The target is a DUF6624 domain-containing protein from Streptomyces.

Target sequence: MSAVDADNVAWLQKVIEHLGWPGHTCVGMEAARAAWLIAQHADEHREFQERALVLLRAAVEAGEAESWQLAYLTDRCLIRWQESQLYGTQYRGAPLPIAEVEGLDERRAAVGLEPHAEYDARMRAL

Starting minibinder sequence: KSSLRELLEESEEFMKRMNENEEEEDEDEDDPDFRYRREIRKALKMLYLYVVRKYEEEEEEEEEEEEEQ

All structures and binding effects described here are computed, not measured.

## Design 1: R37Y

Swapping in R37Y is predicted to leave an equally good binder. Arg37, in the binder's second helix, packs against Met1 of the target. Tyrosine instead meets the target's Val4 and Asp5 and hydrogen-bonds to the latter, apparently an even trade. The template, meaning the best design so far, remains the starting sequence.

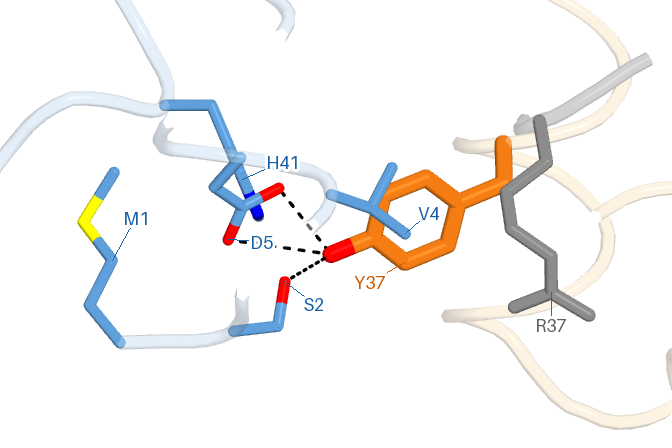
R37Y near target Met1, Val4 and Asp5, with the old side chain in gray, the new one in orange and target residues in blue. Each close-up shows one of several predicted models, with close polar atoms joined by dashes; only those that persist from model to model count as bonds in the text.

## Design 2: Y48D

With Y48D, binding drops in the model. The binder's Tyr48, in helix 2, rests against target Trp11, which aspartate hardly reaches. Binder Met15 picks up a contact with Trp11, but this seems a poor substitute for an aromatic neighbor beside the large indole ring. Tyr48 stays.

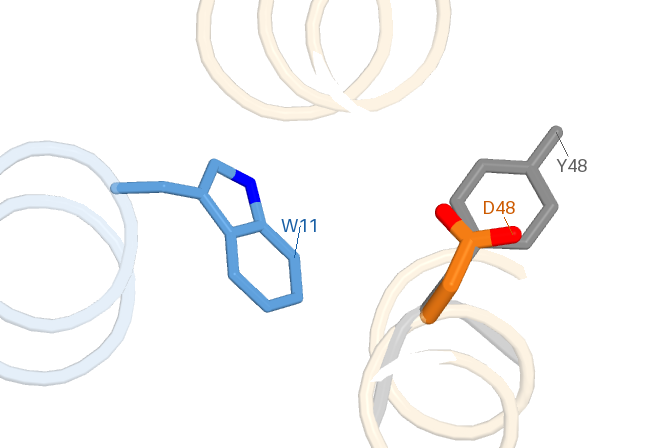
Y48D beside target Trp11.

## Design 3: E10D

The E10D variant is expected to bind about as tightly as the template. At this position in helix 1, both glutamate and the shorter aspartate pack against target Lys14 and form a salt bridge with it. Elsewhere, binder Glu39 comes close to the like-charged target Glu30, without evident cost. The mutation is not carried forward.

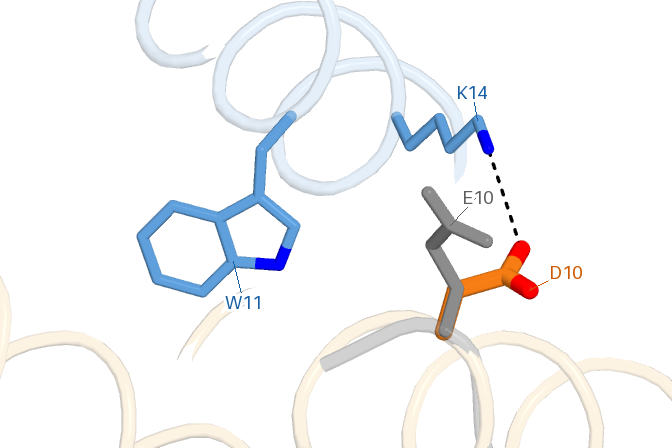
E10D with target Trp11 and Lys14.

## Design 4: R17H

The R17H variant loses predicted affinity. Arg17, in binder helix 1, forms a salt bridge with target Asp7, whereas histidine makes no lasting contact. Being shorter and mostly uncharged at neutral pH, it probably lacks both the reach and the charge for this pairing. The template keeps arginine.

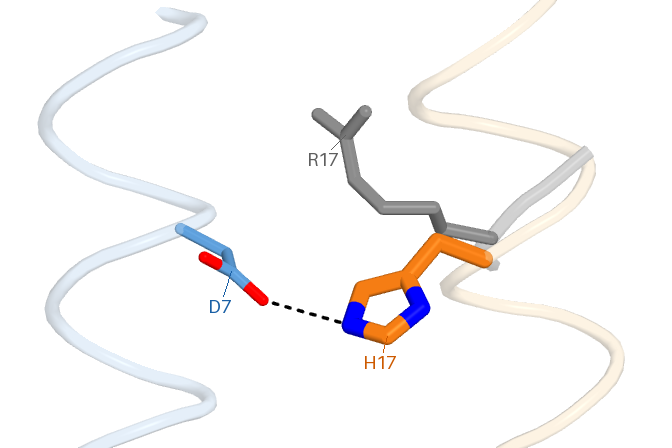
R17H and target Asp7.

## Design 5: R37S

R37S is predicted to disfavor complex formation. Serine only grazes target Met1, against which arginine packs. Since tyrosine is tolerated here, the position seems to need a side chain large enough to reach the target's N-terminal residues, with or without a charge. Arg37 is retained.

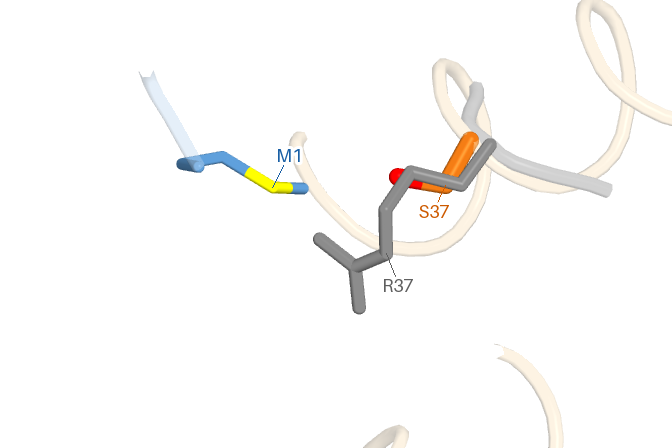
R37S near target Met1.

## Design 6: Y36N

In the Y36N variant, modelled recognition of the target is poorer than in the template. Tyr36, in binder helix 2, lies against target Leu37 and His41. Asparagine loses Leu37 and scarcely brushes His41, suggesting that the broad ring is needed to cover this patch. The mutation is dropped.

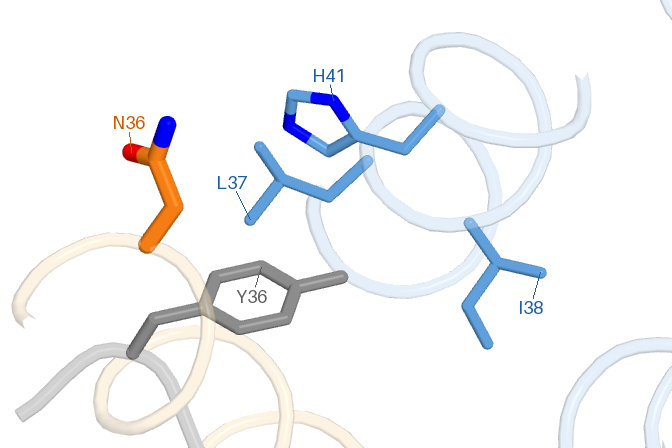
Y36N with target Leu37, Ile38 and His41.

## Design 7: L7H

Swapping in L7H gives a much weaker binder in the prediction. From helix 1, Leu7 nestles among target Lys14, Val15, His18 and Leu19. Histidine keeps these contacts except Leu19, but other binder residues suffer. Ser3 loses its backbone hydrogen bond to His18, Glu10 its packing on Lys14, and Tyr48 its contact with Trp11. A polar ring probably suits this largely nonpolar site badly, and Leu7 stays.

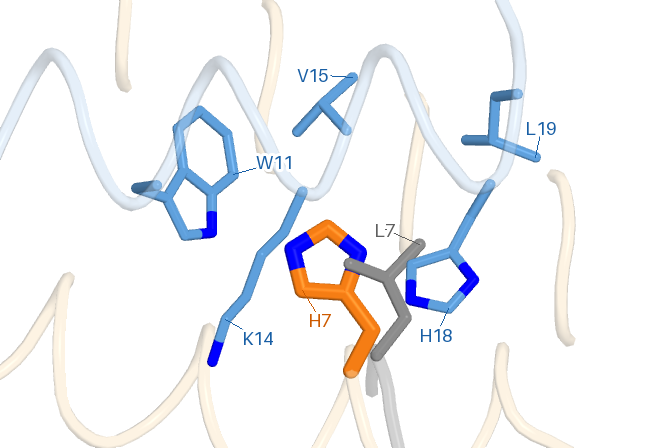
L7H among target Trp11, Lys14, Val15, His18 and Leu19.

## Design 8: L47I

With L47I, computed binding rises. Leu47, in binder helix 2, touches target Trp11 and Pro22, while isoleucine touches Trp11 and Val15. Farther away, binder Tyr36 gains a hydrogen bond to target His41. The two side chains are equally large, so the benefit may come from a subtle change in how the helix sits. This design becomes the template.

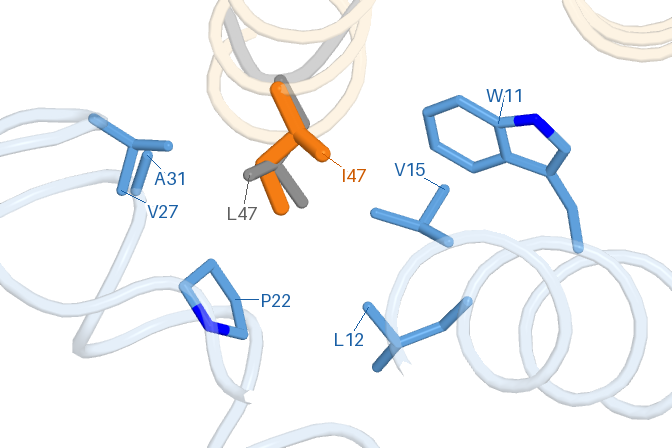
L47I with target Trp11, Val15, Pro22 and nearby residues.

## Design 9: R53K

The R53K variant binds about as tightly as the template, according to the model. Arg53, in binder helix 2, hydrogen-bonds to the backbone of target Cys26, while lysine finds no stable partner. That bond appears to contribute little, perhaps because water can satisfy the same groups. The template is unchanged.

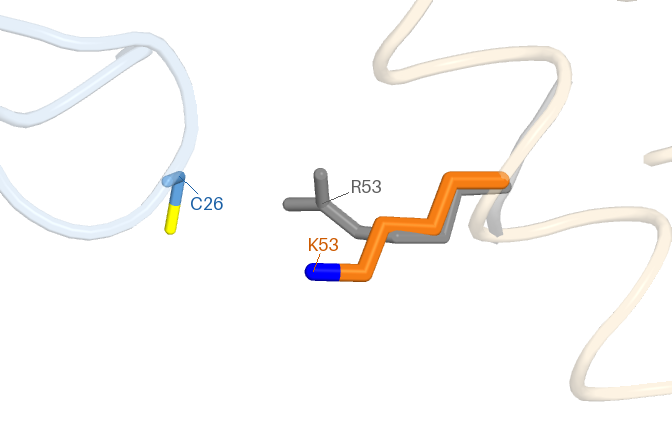
R53K near target Cys26.

## Design 10: I47K

The I47K variant suffers a large loss of predicted affinity. Binder Ile47 packs against target Trp11 and Val15, but with lysine the complex cannot be modelled reliably, so its contacts are unknown. The likely cause is the cost of burying a charge among hydrophobic side chains. Isoleucine is kept.

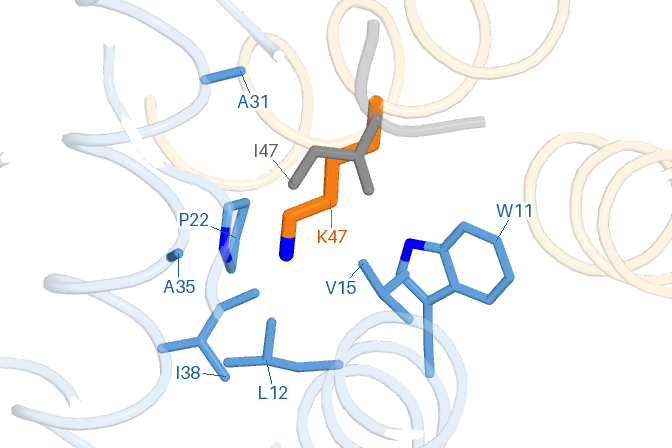
I47K with target Trp11, Val15, Pro22 and surrounding residues.

## Design 11: K54W

K54W is expected to disfavor complex formation. Lys54, in binder helix 2, leans on target Leu19, and tryptophan does the same without finding new partners. The contacts do not explain the decline, though they show that added bulk need not extend an interface. Lys54 stays.

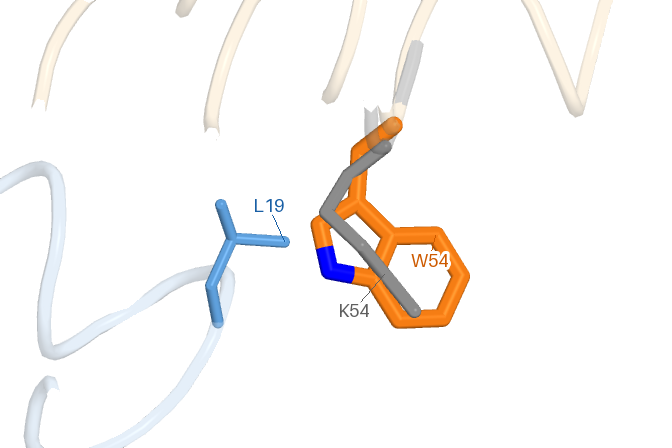
K54W beside target Leu19.

## Design 12: E10D

In the E10D variant, now built on the Ile47 template, predicted recognition of the target is unchanged. Aspartate again preserves both the packing and the salt bridge with target Lys14, whose flexible side chain can presumably adjust to either acid. Glu10 remains.

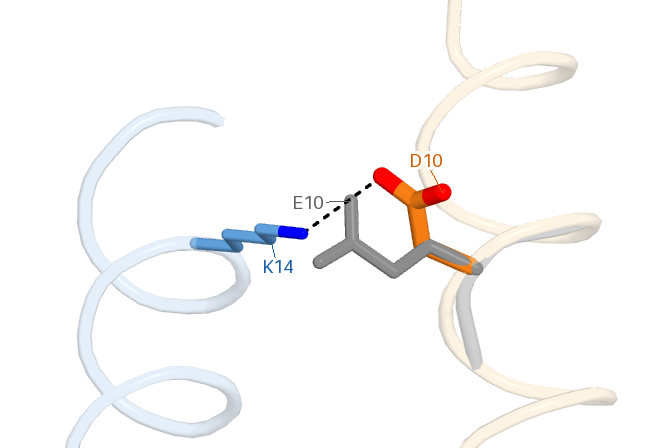
E10D and target Lys14.

## Design 13: V51P

Swapping in V51P is predicted to leave a far weaker binder. Val51 packs against target Val15, whereas proline meets Leu19. Binder Tyr50 gains a hydrogen bond to the Leu19 backbone, but binder Ile47 and Lys42 lose their packing on target Val15 and Glu30, respectively. Proline cannot donate a backbone hydrogen bond, so it probably distorts helix 2 and displaces its neighbors. The mutation is discarded.

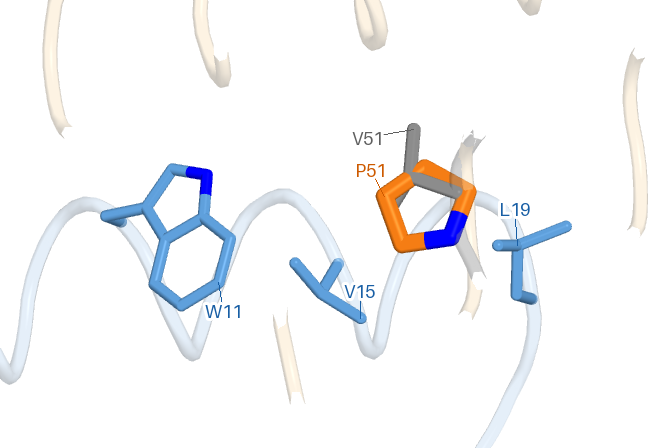
V51P with target Trp11, Val15 and Leu19.

## Design 14: A43G

With A43G, binding strengthens in the model. In the template, Ala43 of helix 2 touches target Ala31, while glycine only skims Ala31 and Ala34. Meanwhile, binder Ile47 gains contact with target Pro22. Glycine usually costs helix stability, but removing the methyl group here may let the helix settle closer to the target. The new template carries both L47I and A43G.

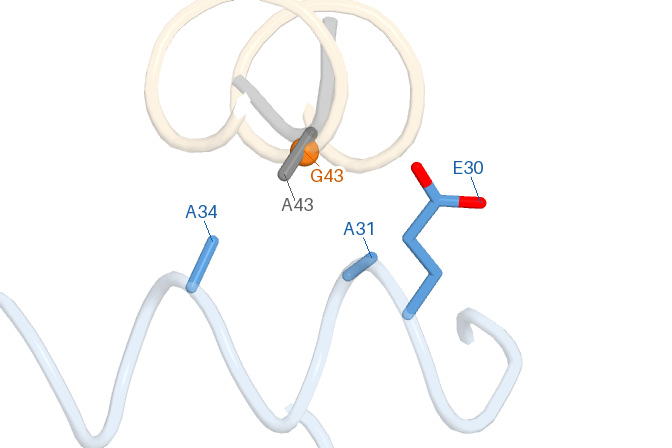
A43G opposite target Glu30, Ala31 and Ala34.

## Design 15: I40F

The I40F variant is computed to bind less tightly than the template. In helix 2, phenylalanine meets the same target residues as isoleucine: Ala34, Leu37 and Ile38. However, binder Tyr36 loses its packing and hydrogen bond with target His41, and binder Glu39 its salt bridge with target Arg33. The larger ring may wedge the surfaces apart, and Ile40 is retained.

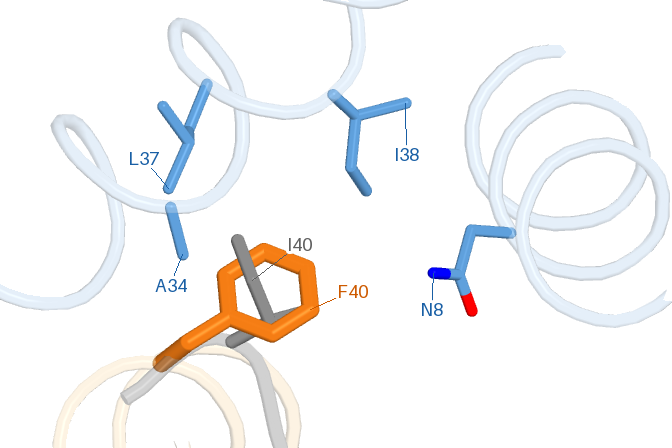
I40F with target Asn8, Ala34, Leu37 and Ile38.

## Design 16: I47L

The I47L variant keeps its predicted affinity. Restored leucine shares isoleucine's contacts with target Trp11, Val15 and Val27, but misses Pro22. Binder Met46 loses target Glu30 and Ala31, while binder Glu39 gains packing on target Arg33. Isoleucine's earlier advantage is not evident with Gly43 present, so it may depend on context. The template keeps Ile47.

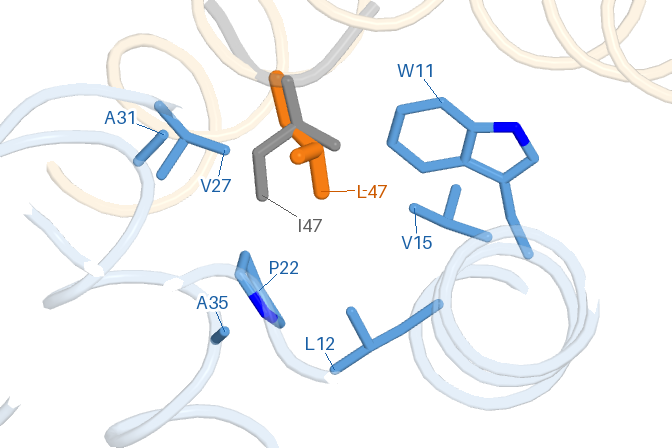
I47L with target Trp11, Val15, Pro22, Val27 and their neighbors.

## Design 17: S11L

S11L is predicted to disfavor complex formation strongly. Ser11, in binder helix 1, both touches and hydrogen-bonds to target Trp11. Leucine adds contact with target Val15 but cannot make that bond. Binder Phe14 gains target Ala10, yet it and binder Leu44 lose target Asn8, and the hydrogen bond from Tyr36 to target His41 disappears. The lost polar pairing and the added bulk may both contribute. Ser11 stays.

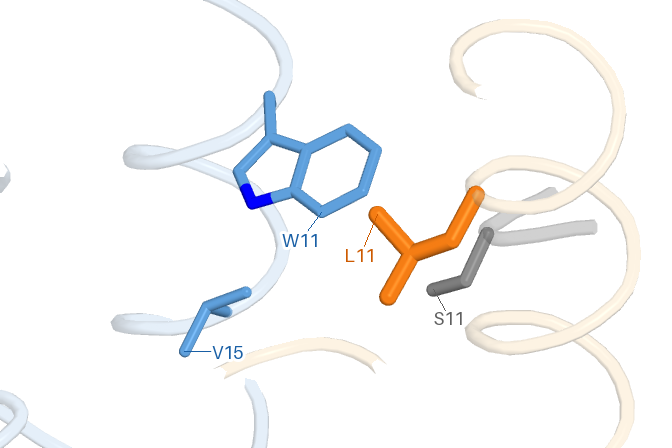
S11L beside target Trp11 and Val15.

## Design 18: L7F

In the L7F variant, modelled recognition matches that of the template. Phenylalanine keeps target Lys14, Val15 and His18 and trades Leu19 for Trp11. Binder Leu4, Glu10 and Val51 lose their packing on target Leu19, Lys14 and Val15, respectively. Histidine also gives up Leu19 but fares much worse, which suggests that nonpolar character matters more here than exact shape. Leu7 is kept.

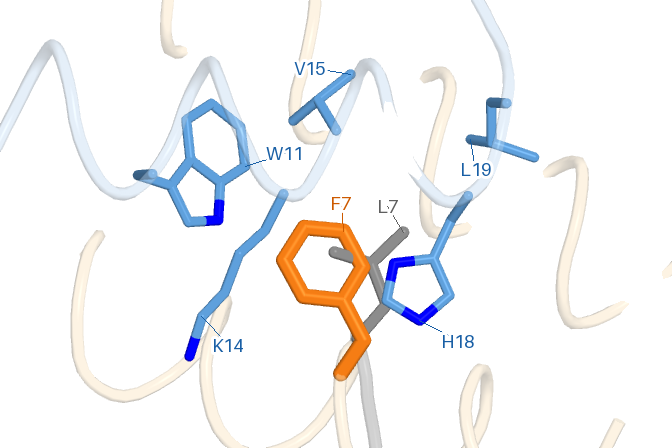
L7F among target Trp11, Lys14, Val15, His18 and Leu19.

## Design 19: E59Q

Swapping in E59Q is expected to leave an equally good binder. Position 59 lies farther along helix 2, where neither glutamate nor glutamine makes a persistent contact with the target. Its charge therefore seems unimportant for binding, and the template stands.

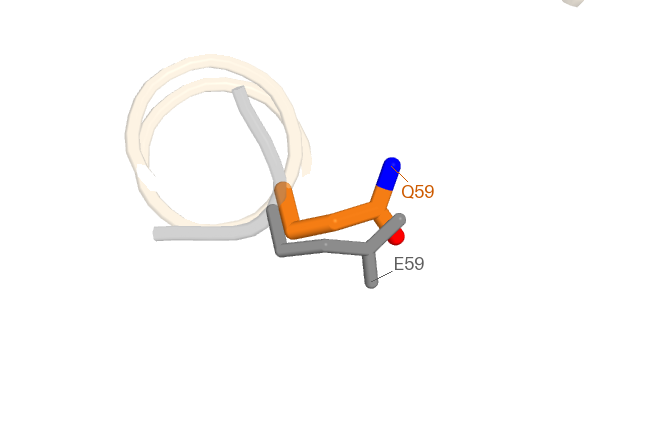
E59Q, with no target residue close enough to be drawn.

## What the target wants

The best design carries A43G and L47I. It has a confidently modelled interface and is predicted to bind better than the starting minibinder.

Final sequence: KSSLRELLEESEEFMKRMNENEEEEDEDEDDPDFRYRREIRKGLKMIYLYVVRKYEEEEEEEEEEEEEQ

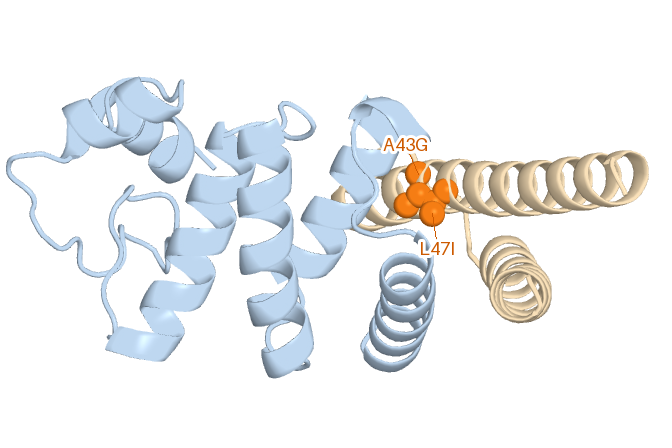
The final complex, with the target in pale blue, the binder in pale orange and the mutated side chains as orange spheres.

The predictions favor two intact helices that cover the target's hydrophobic surface around Trp11, Val15 and Leu19. Binder position 7 needs a nonpolar side chain, leucine or phenylalanine, and position 47 takes isoleucine or leucine. Tyr48 against Trp11 and Val51 against Val15 are worth keeping, as are Ile40 and Tyr36 over the target patch formed by Ala34, Leu37, Ile38 and His41. Phe14, Leu44, Met46 and Tyr50 also line the interface, but their roles are untested.

Small residues are favored at two binder positions: Ser11, which hydrogen-bonds to target Trp11, and Gly43, which faces target Ala31 and Ala34. Among the charged residues, Arg17 is preferred opposite target Asp7, while either acid serves at position 10. Position 37 does better with a large side chain, and positions 53 and 59 tolerate conservative changes.

The predictions argue against histidine at 7, lysine at 47, proline at 51 and leucine at 11 most strongly. They also disfavor replacing Tyr36 or Tyr48 with small polar residues and placing bulky rings at 40 or 54.